Our target is a response regulator from Pseudobdellovibrionaceae, possibly just one domain of the full protein. The site we are looking at is mostly helical, with a few loop residues alongside, and it mixes nonpolar side chains with polar and charged ones. The binder is a nanobody, numbered straight along its chain rather than by an antibody scheme. Every structure and outcome here is a computed prediction, and nothing comes from an assay.

Here is the target: MNAAVENVTILPISRFNSPNLNTIKSAFKSYKKSKRILMIEDDPDMSSLISRSLKQKYSCTIDIAQDPFEAMNFMTEKFYDLIILDWQLPALNGAETLVQAEKGLRLEPALPIQWDRQRVPVVIFSSSKKNECTPRKTKHFNYVGFVSKAQPLGSILESFGSYMEDETTYRFGTA

And here is the starting nanobody: DVQLVESGGGLVQPGGSLRLSCAASESISRFLFMAWYRQGPGEQRELVAVILSDGSISYADSVKGRFTISRDNAKNMVYLLMSNLRPEDTAVYYCNRYGRGPWGQGTQVTVSS

Computed backbone of the complex, before any changes:
Amino acid sequence: MNAAVENVTILPISRFNSPNLNTIKSAFKSYKKSKRILMIEDDPDMSSLISRSLKQKYSCTIDIAQDPFEAMNFMTEKFYDLIILDWQLPALNGAETLVQAEKGLRLEPALPIQWDRQRVPVVIFSSSKKNECTPRKTKHFNYVGFVSKAQPLGSILESFGSYMEDETTYRFGTA
Amino acid sequence: DVQLVESGGGLVQPGGSLRLSCAASESISRFLFMAWYRQGPGEQRELVAVILSDGSISYADSVKGRFTISRDNAKNMVYLLMSNLRPEDTAVYYCNRYGRGPWGQGTQVTVSS
């Protein structure tokens, strides 16, 4: 893969003369890596419900941190494709969580290399009003959206949809 | 592989004080944070207090103004000074550097009128 193993399945070029490009793209999609997600949520019923529902609907794995400090520890061990961040957390709010996580990442000598290369997208998931939940821009985190908890489960799951897809990770067609 | 051992719990009357200790088997100056958690009867484990590597301190709202976390890097010790104890503070108290398991044995604090 490029990193010839991680991001791209090599398809035989000779197929150019046989299958159409859409068929090749569909086959290619079925082999793409699922998203690794960190959910930072102190309510275990909410985190369990949302994580199970997201895994049923999308191709992903989800680590759940019940407080900012468990989350910081996960981040030093792994790189994530997406962080789902509750704004109301014990001891630190969401903005403070990202600031302290940034400080912790700078102190860790053996971080996954991806932290040097790219910022992790962060979606706020909260009962608070959107205008009350604006994290500061940091070196390692990129605030990309807000999903309200004040809506039906189906709407919540659909709201996460745009953050679950990238151009290299697809679902086979609709059932 | 860090071993963390909690001690200093006991039975105390409401309004009383206790000092909990957490002994680490290696240098705590390398940790991003050290934290105290507690678990009351039939309850989920909850965060109580944390001290970060930069010296910043945070408390759960239920203990602010009553509990004080501190550390002594030279002795590899973390402390929780608990003042004005209430029956609701009855729990097993754990120190931790991961925010998750593995958990030690903990130390029981019982506040009984």

At the outset, the binder's F33, L47, V50 and L52 gather around the target's F69. Nearby, framework residue Y37 hydrogen bonds to the target's D67. Each mutant is built on the working design, our best so far, and compared with it.

## Mutant 1: R100->L

We begin in the binder's CDR3 with R100->L, which ranks far lower. The arginine lies against the target's E70 and F74 and forms a salt bridge with E77. With leucine, no reliable pose emerges, so we can't tell whether charge, shape or loop conformation is responsible. We keep R100.

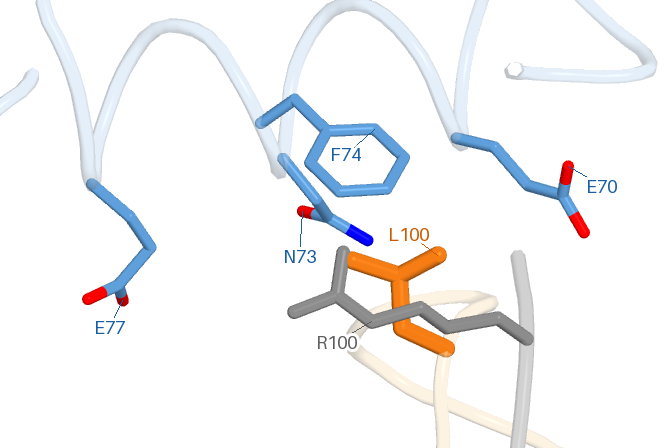
R100->L near the target's E70, N73, F74 and E77, with the old side chain gray, the new one orange and target residues blue. Each close-up shows one of several predicted models, with close polar atoms joined by dashes; some don't hold up in repeat predictions, and the text doesn't count them.

## Mutant 2: D54->L

Over in CDR2, D54->L also ranks far lower. The aspartate pairs with the target's K103, and the mutant has no convincing placement. Plausibly, a greasy side chain makes a poor neighbour for that lysine's charge. D54 stays.

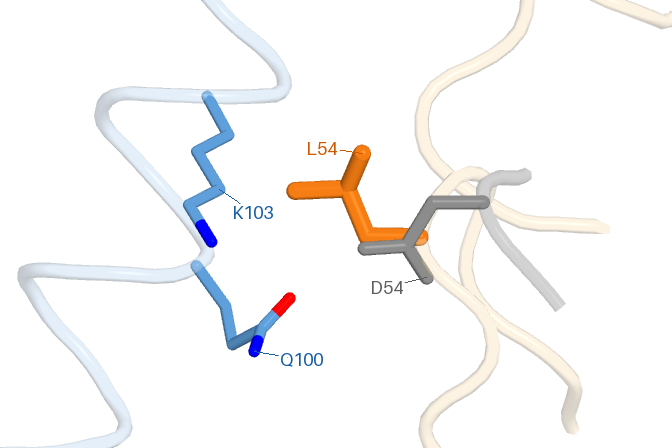
D54->L beside the target's Q100 and K103.

## Mutant 3: S56->E and S58->I

Now take two CDR2 changes together, S56->E and S58->I. The pair ranks higher. S56 only grazes the target's Q100, whereas the longer glutamate hydrogen bonds to it and forms a salt bridge with K103. S58 rests on the target's A91, while isoleucine reaches F69, L92 and Q100. Elsewhere, the binder's F33 picks up N73, and its L52 eases away from F69 and Q100.

Both charge pairing and nonpolar packing could help, and we can't divide the credit. Both changes enter the working design.

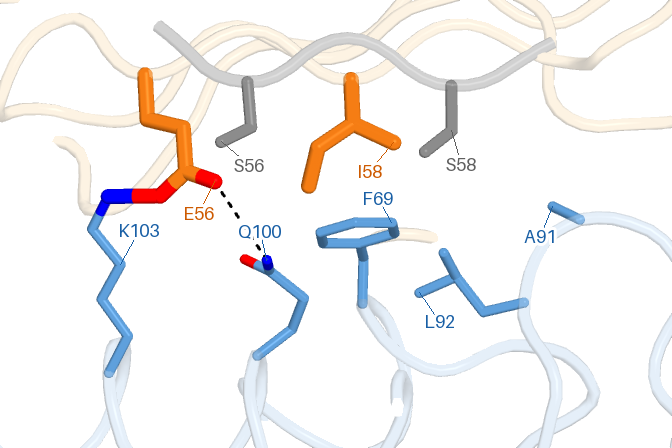
S56->E and S58->I with the target's F69, A91, L92, Q100 and K103.

## Mutant 4: F33->W

In CDR1, F33->W ranks far lower. The phenylalanine sits against the target's F69 and N73, and tryptophan yields no dependable pose. Perhaps the larger ring system fits this spot badly. We stay with F33.

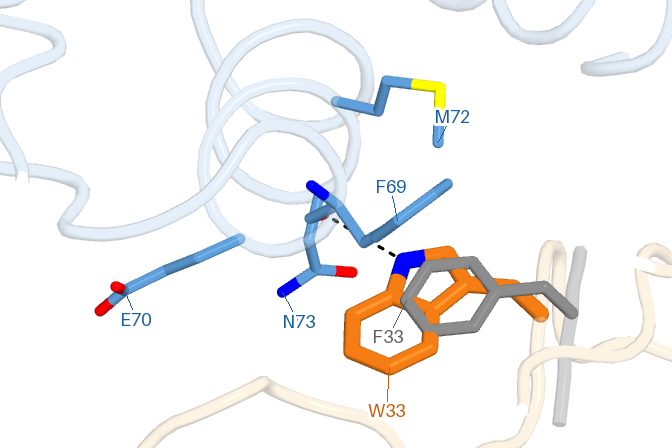
F33->W next to the target's F69, E70, M72 and N73.

## Mutant 5: I58->A

Back in CDR2, I58->A drops far down the ranking. Isoleucine touches the target's F69, L92 and Q100, and with only a methyl group there, the complex can't be modelled with confidence. This suggests that nonpolar bulk at 58 matters, though it doesn't tell us what E56 adds. I58 remains.

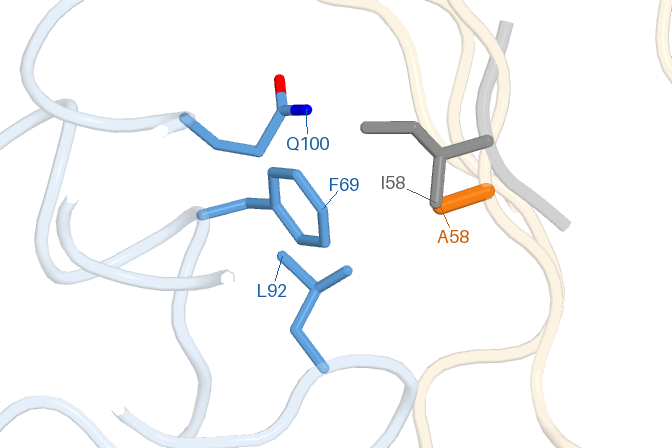
I58->A facing the target's F69, L92 and Q100.

## Mutant 6: R100->P

Next comes R100->P in CDR3, and it ranks higher. Arginine's salt bridge and its contacts with the target's E70 and F74 go, leaving proline resting against E77. The pose shifts too. The binder's F33 trades N73 for M72, its Y98 gains M72, its I58 gains A91, and its L32 loses M72 and G104.

So the salt bridge is dispensable. Since leucine fared so differently, my inference is that proline's constrained backbone favors a useful loop shape. We carry P100 forward.

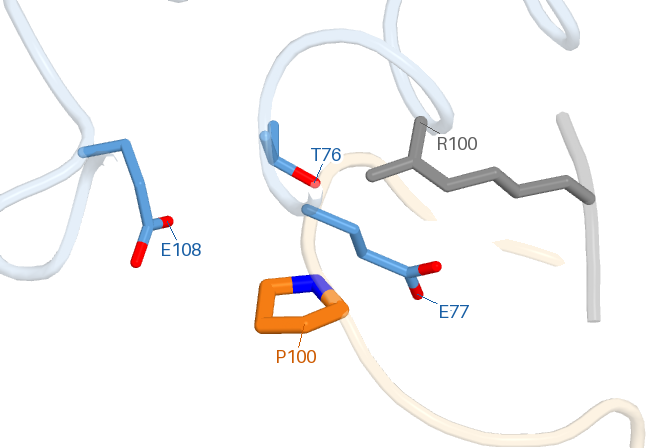
R100->P near the target's T76, E77 and E108, with the old binder superimposed on the new pose.

## Mutant 7: L32->Y

With L32->Y in CDR1, the mutant again ranks higher. Leucine now touches just the target's L107. Tyrosine keeps that contact, extends over K103 and G104, and hydrogen bonds to the target's Q100. Meanwhile, the binder's I58 gains F69 and gives up L92.

Glycine has no side chain, so the helix probably offers room for a flat ring at G104. Y32 joins the working design.

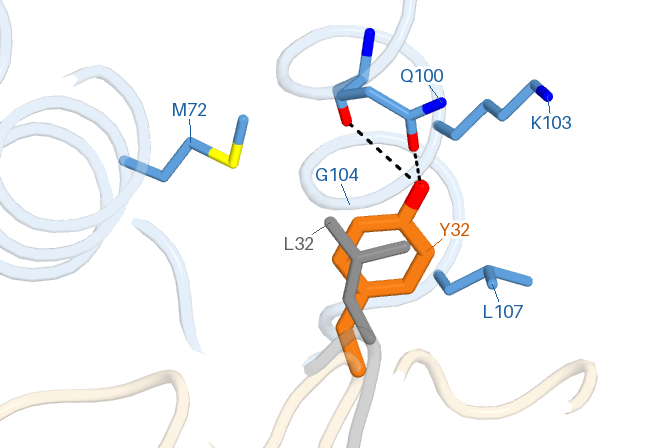
L32->Y among the target's M72, Q100, K103, G104 and L107.

## Mutant 8: Y32->D

At the same position, Y32->D ranks far lower. Tyrosine covers the target's K103, G104 and L107 and bonds to Q100, while aspartate gives no trustworthy pose. Even with a lysine nearby, a short, charged side chain seems a poor substitute for that broad surface. We keep Y32.

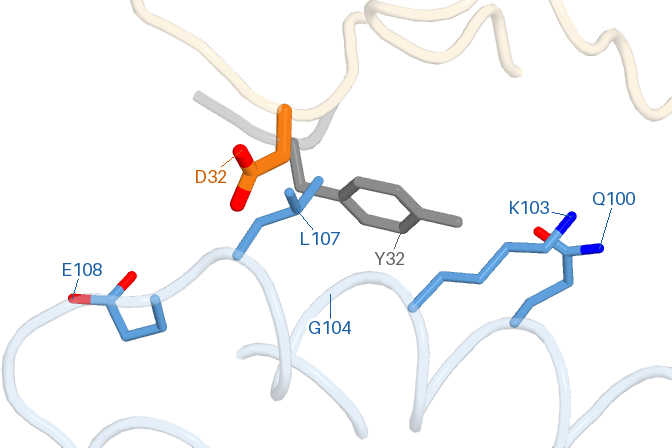
Y32->D with the target's Q100, K103, G104, L107 and E108.

## Mutant 9: F33->V

One residue along, F33->V lands far lower in the ranking. The ring now lies against the target's F69 and M72, and the valine mutant finds no settled placement. Valine is nonpolar too, but probably too short to span those residues. F33 stays.

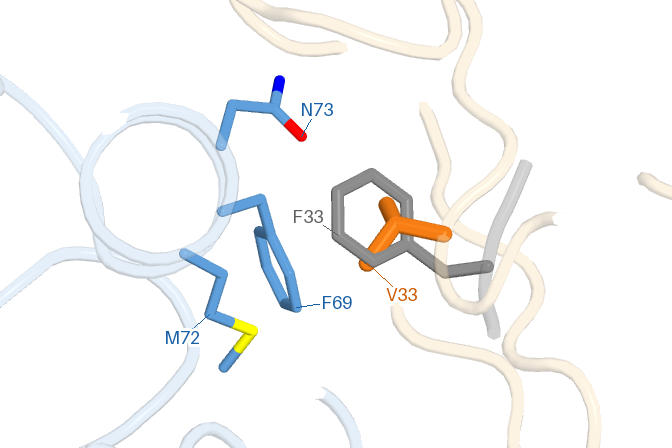
F33->V beside the target's F69, M72 and N73.

## Mutant 10: F33->L and P100->R

Here we combine F33->L in CDR1 with P100->R in CDR3, and the result ranks far lower. We give up the ring against the target's F69 and M72 and the proline against E77, and no clear pose replaces them. Arginine has already ranked below proline, so we can't pin the drop on leucine alone. Neither change is kept.

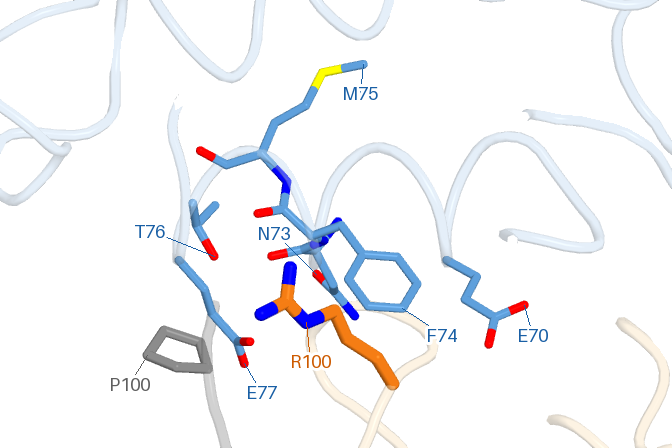
P100->R near the target's E70, N73, F74 and E77, with the mutant superimposed on the earlier design's pose.

## Mutant 11: F33->M

On its own, F33->M ranks far lower. Methionine is long and nonpolar, and you might expect it to reach the target's F69 and M72 as phenylalanine does, yet the pose is uncertain. The site seems to need the ring's particular shape as well as its greasiness. We retain F33.

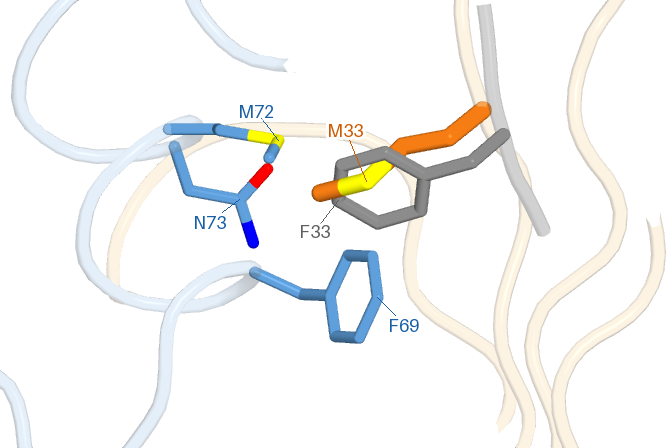
F33->M next to the target's F69, M72 and N73.

## Mutant 12: L52->A

In CDR2, L52->A ranks far lower as well. Leucine only brushes the target's F69 and Q100, yet alanine leaves us without a credible pose. Those light contacts don't explain so large a drop. L52 may support its own loop or neighbouring side chains, and it stays.

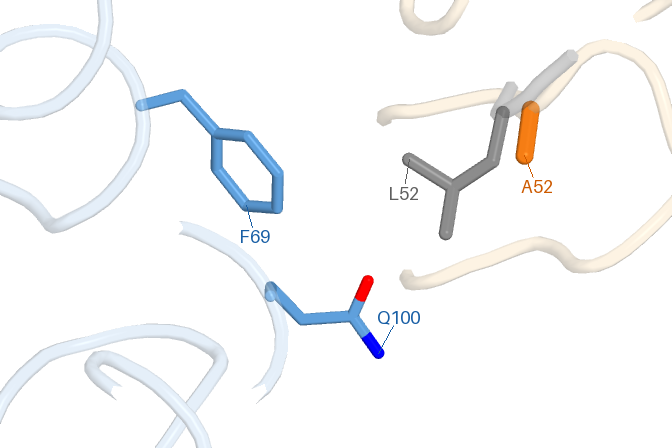
L52->A near the target's F69 and Q100, with the mutant superimposed on the earlier design's pose.

## Mutant 13: P100->S

Returning to CDR3, we find that P100->S ranks far lower. Proline's contact with the target's E77 gives way to a serine hydrogen bond with N73. The binder's Y32 gains M72 and its Y98 gains N73. However, its N96 and the backbone of its R97 lose their hydrogen bonds to N73, and I58 leaves F69.

The new bond apparently can't make up for those losses, which fits the idea that proline organizes this loop. P100 remains.

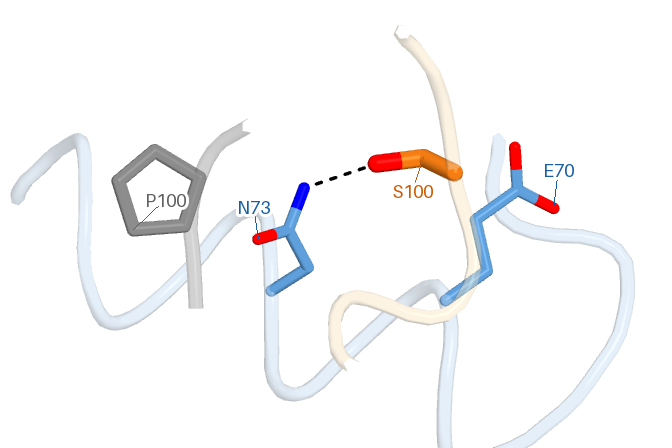
P100->S with the target's E70 and N73, the old binder superimposed on the new pose.

## Mutant 14: Y32->F

Removing a hydroxyl in CDR1 with Y32->F leaves the ranking about level. The hydrogen bond to the target's Q100 disappears, but phenylalanine still lies against Q100, K103, G104 and L107. That points to the ring as the main contributor, with the hydroxyl adding little. The working design keeps tyrosine.

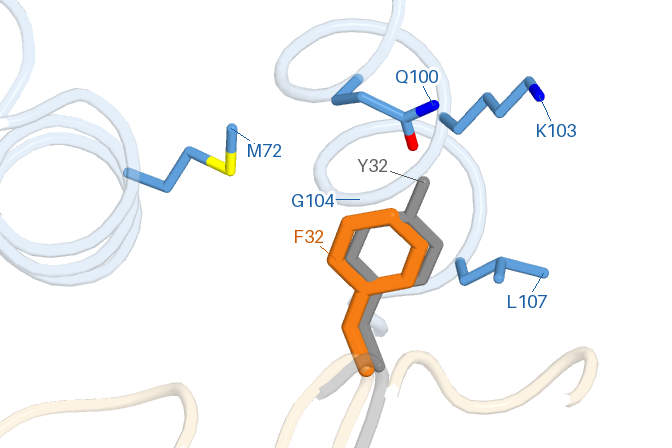
Y32->F among the target's M72, Q100, K103, G104 and L107.

## Mutant 15: F33->W and M34->V

The neighbouring CDR1 changes F33->W and M34->V together rank far lower. Tryptophan keeps the target's F69 but touches N73 in place of M72. Neither methionine nor valine at 34 contacts the target consistently. In CDR3, N96 loses its bond to the target's N73, and P100 comes off E77.

The bigger ring may be disturbing CDR3, though we can't separate that from an effect of valine. Both changes are dropped.

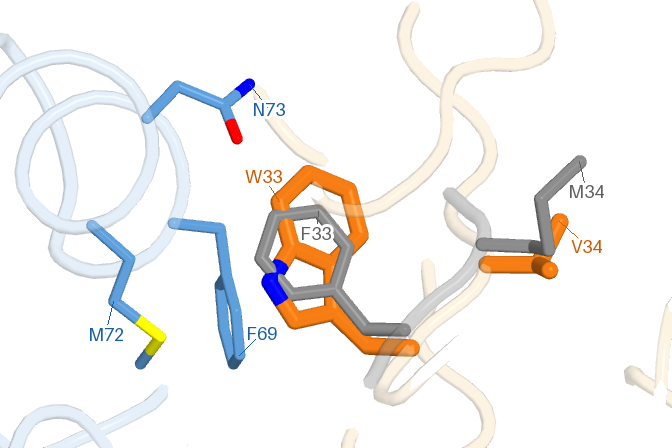
F33->W and M34->V near the target's F69, M72 and N73.

## Mutant 16: F33->I and P100->M

Pairing F33->I in CDR1 with P100->M in CDR3 gives a mutant that ranks far lower. Phenylalanine on the target's F69 and M72 and proline on E77 are both replaced, and no reliable pose results. Both positions have been sensitive, so either change could be responsible. We keep neither.

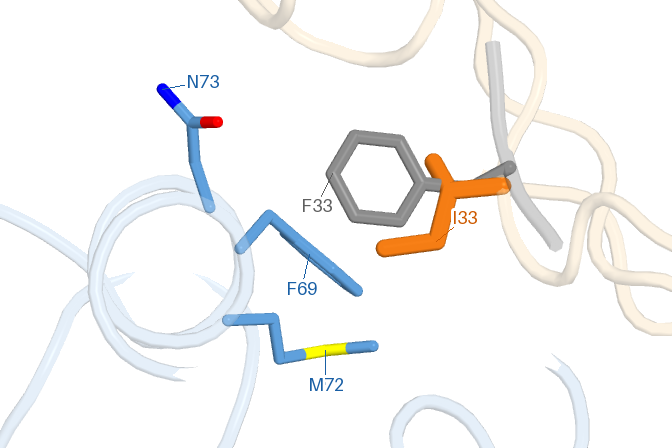
F33->I beside the target's F69, M72 and N73.

## What this target wants

The best design overall is mutant 7, carrying L32->Y, S56->E, S58->I and R100->P. It ranks far higher than the start, and its interface is predicted with confidence.

Here is its sequence: DVQLVESGGGLVQPGGSLRLSCAASESISRFYFMAWYRQGPGEQRELVAVILSDGEIIYADSVKGRFTISRDNAKNMVYLLMSNLRPEDTAVYYCNRYGPGPWGQGTQVTVSS

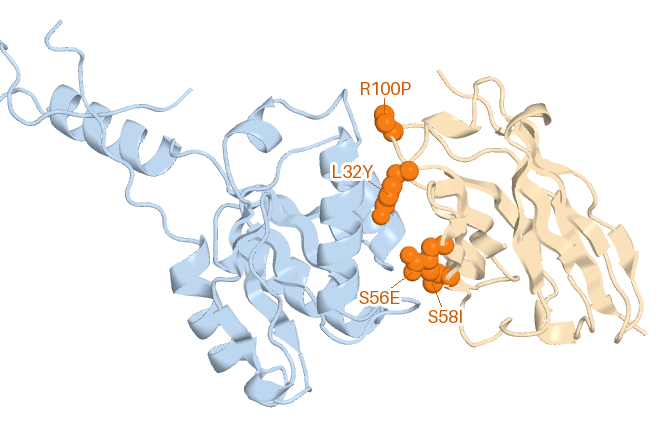
The whole final complex, with the target pale blue, the binder pale orange and side chains that differ from the start as orange spheres.

The predictions favor a nonpolar cluster around the target's F69, supplied by the binder's F33, L47, V50 and I58. Position 33 prefers phenylalanine over every replacement tried, and 58 wants nonpolar bulk. At 32, they favor an aromatic ring, tyrosine or phenylalanine, across the target's K103, G104 and L107.

In CDR3, they favor proline at 100, against the target's E77. In that arrangement, the binder's N96 and the backbones of R97 and G99 hydrogen bond to the target's N73. The binder's Y98 lies against M72, T76, G104 and E108 and bonds to the backbone of G104 and L105. From the framework, Y37 meets the target's D67 and Q44 meets P44. The binder's acidic D54 and E56 are retained, though their earlier salt bridges to K103 aren't among the final contacts.

Finally, the predictions argue against aspartate at the binder's position 32, a larger or non-aromatic side chain at 33, alanine at 52 or 58, leucine at 54, and leucine or serine at 100.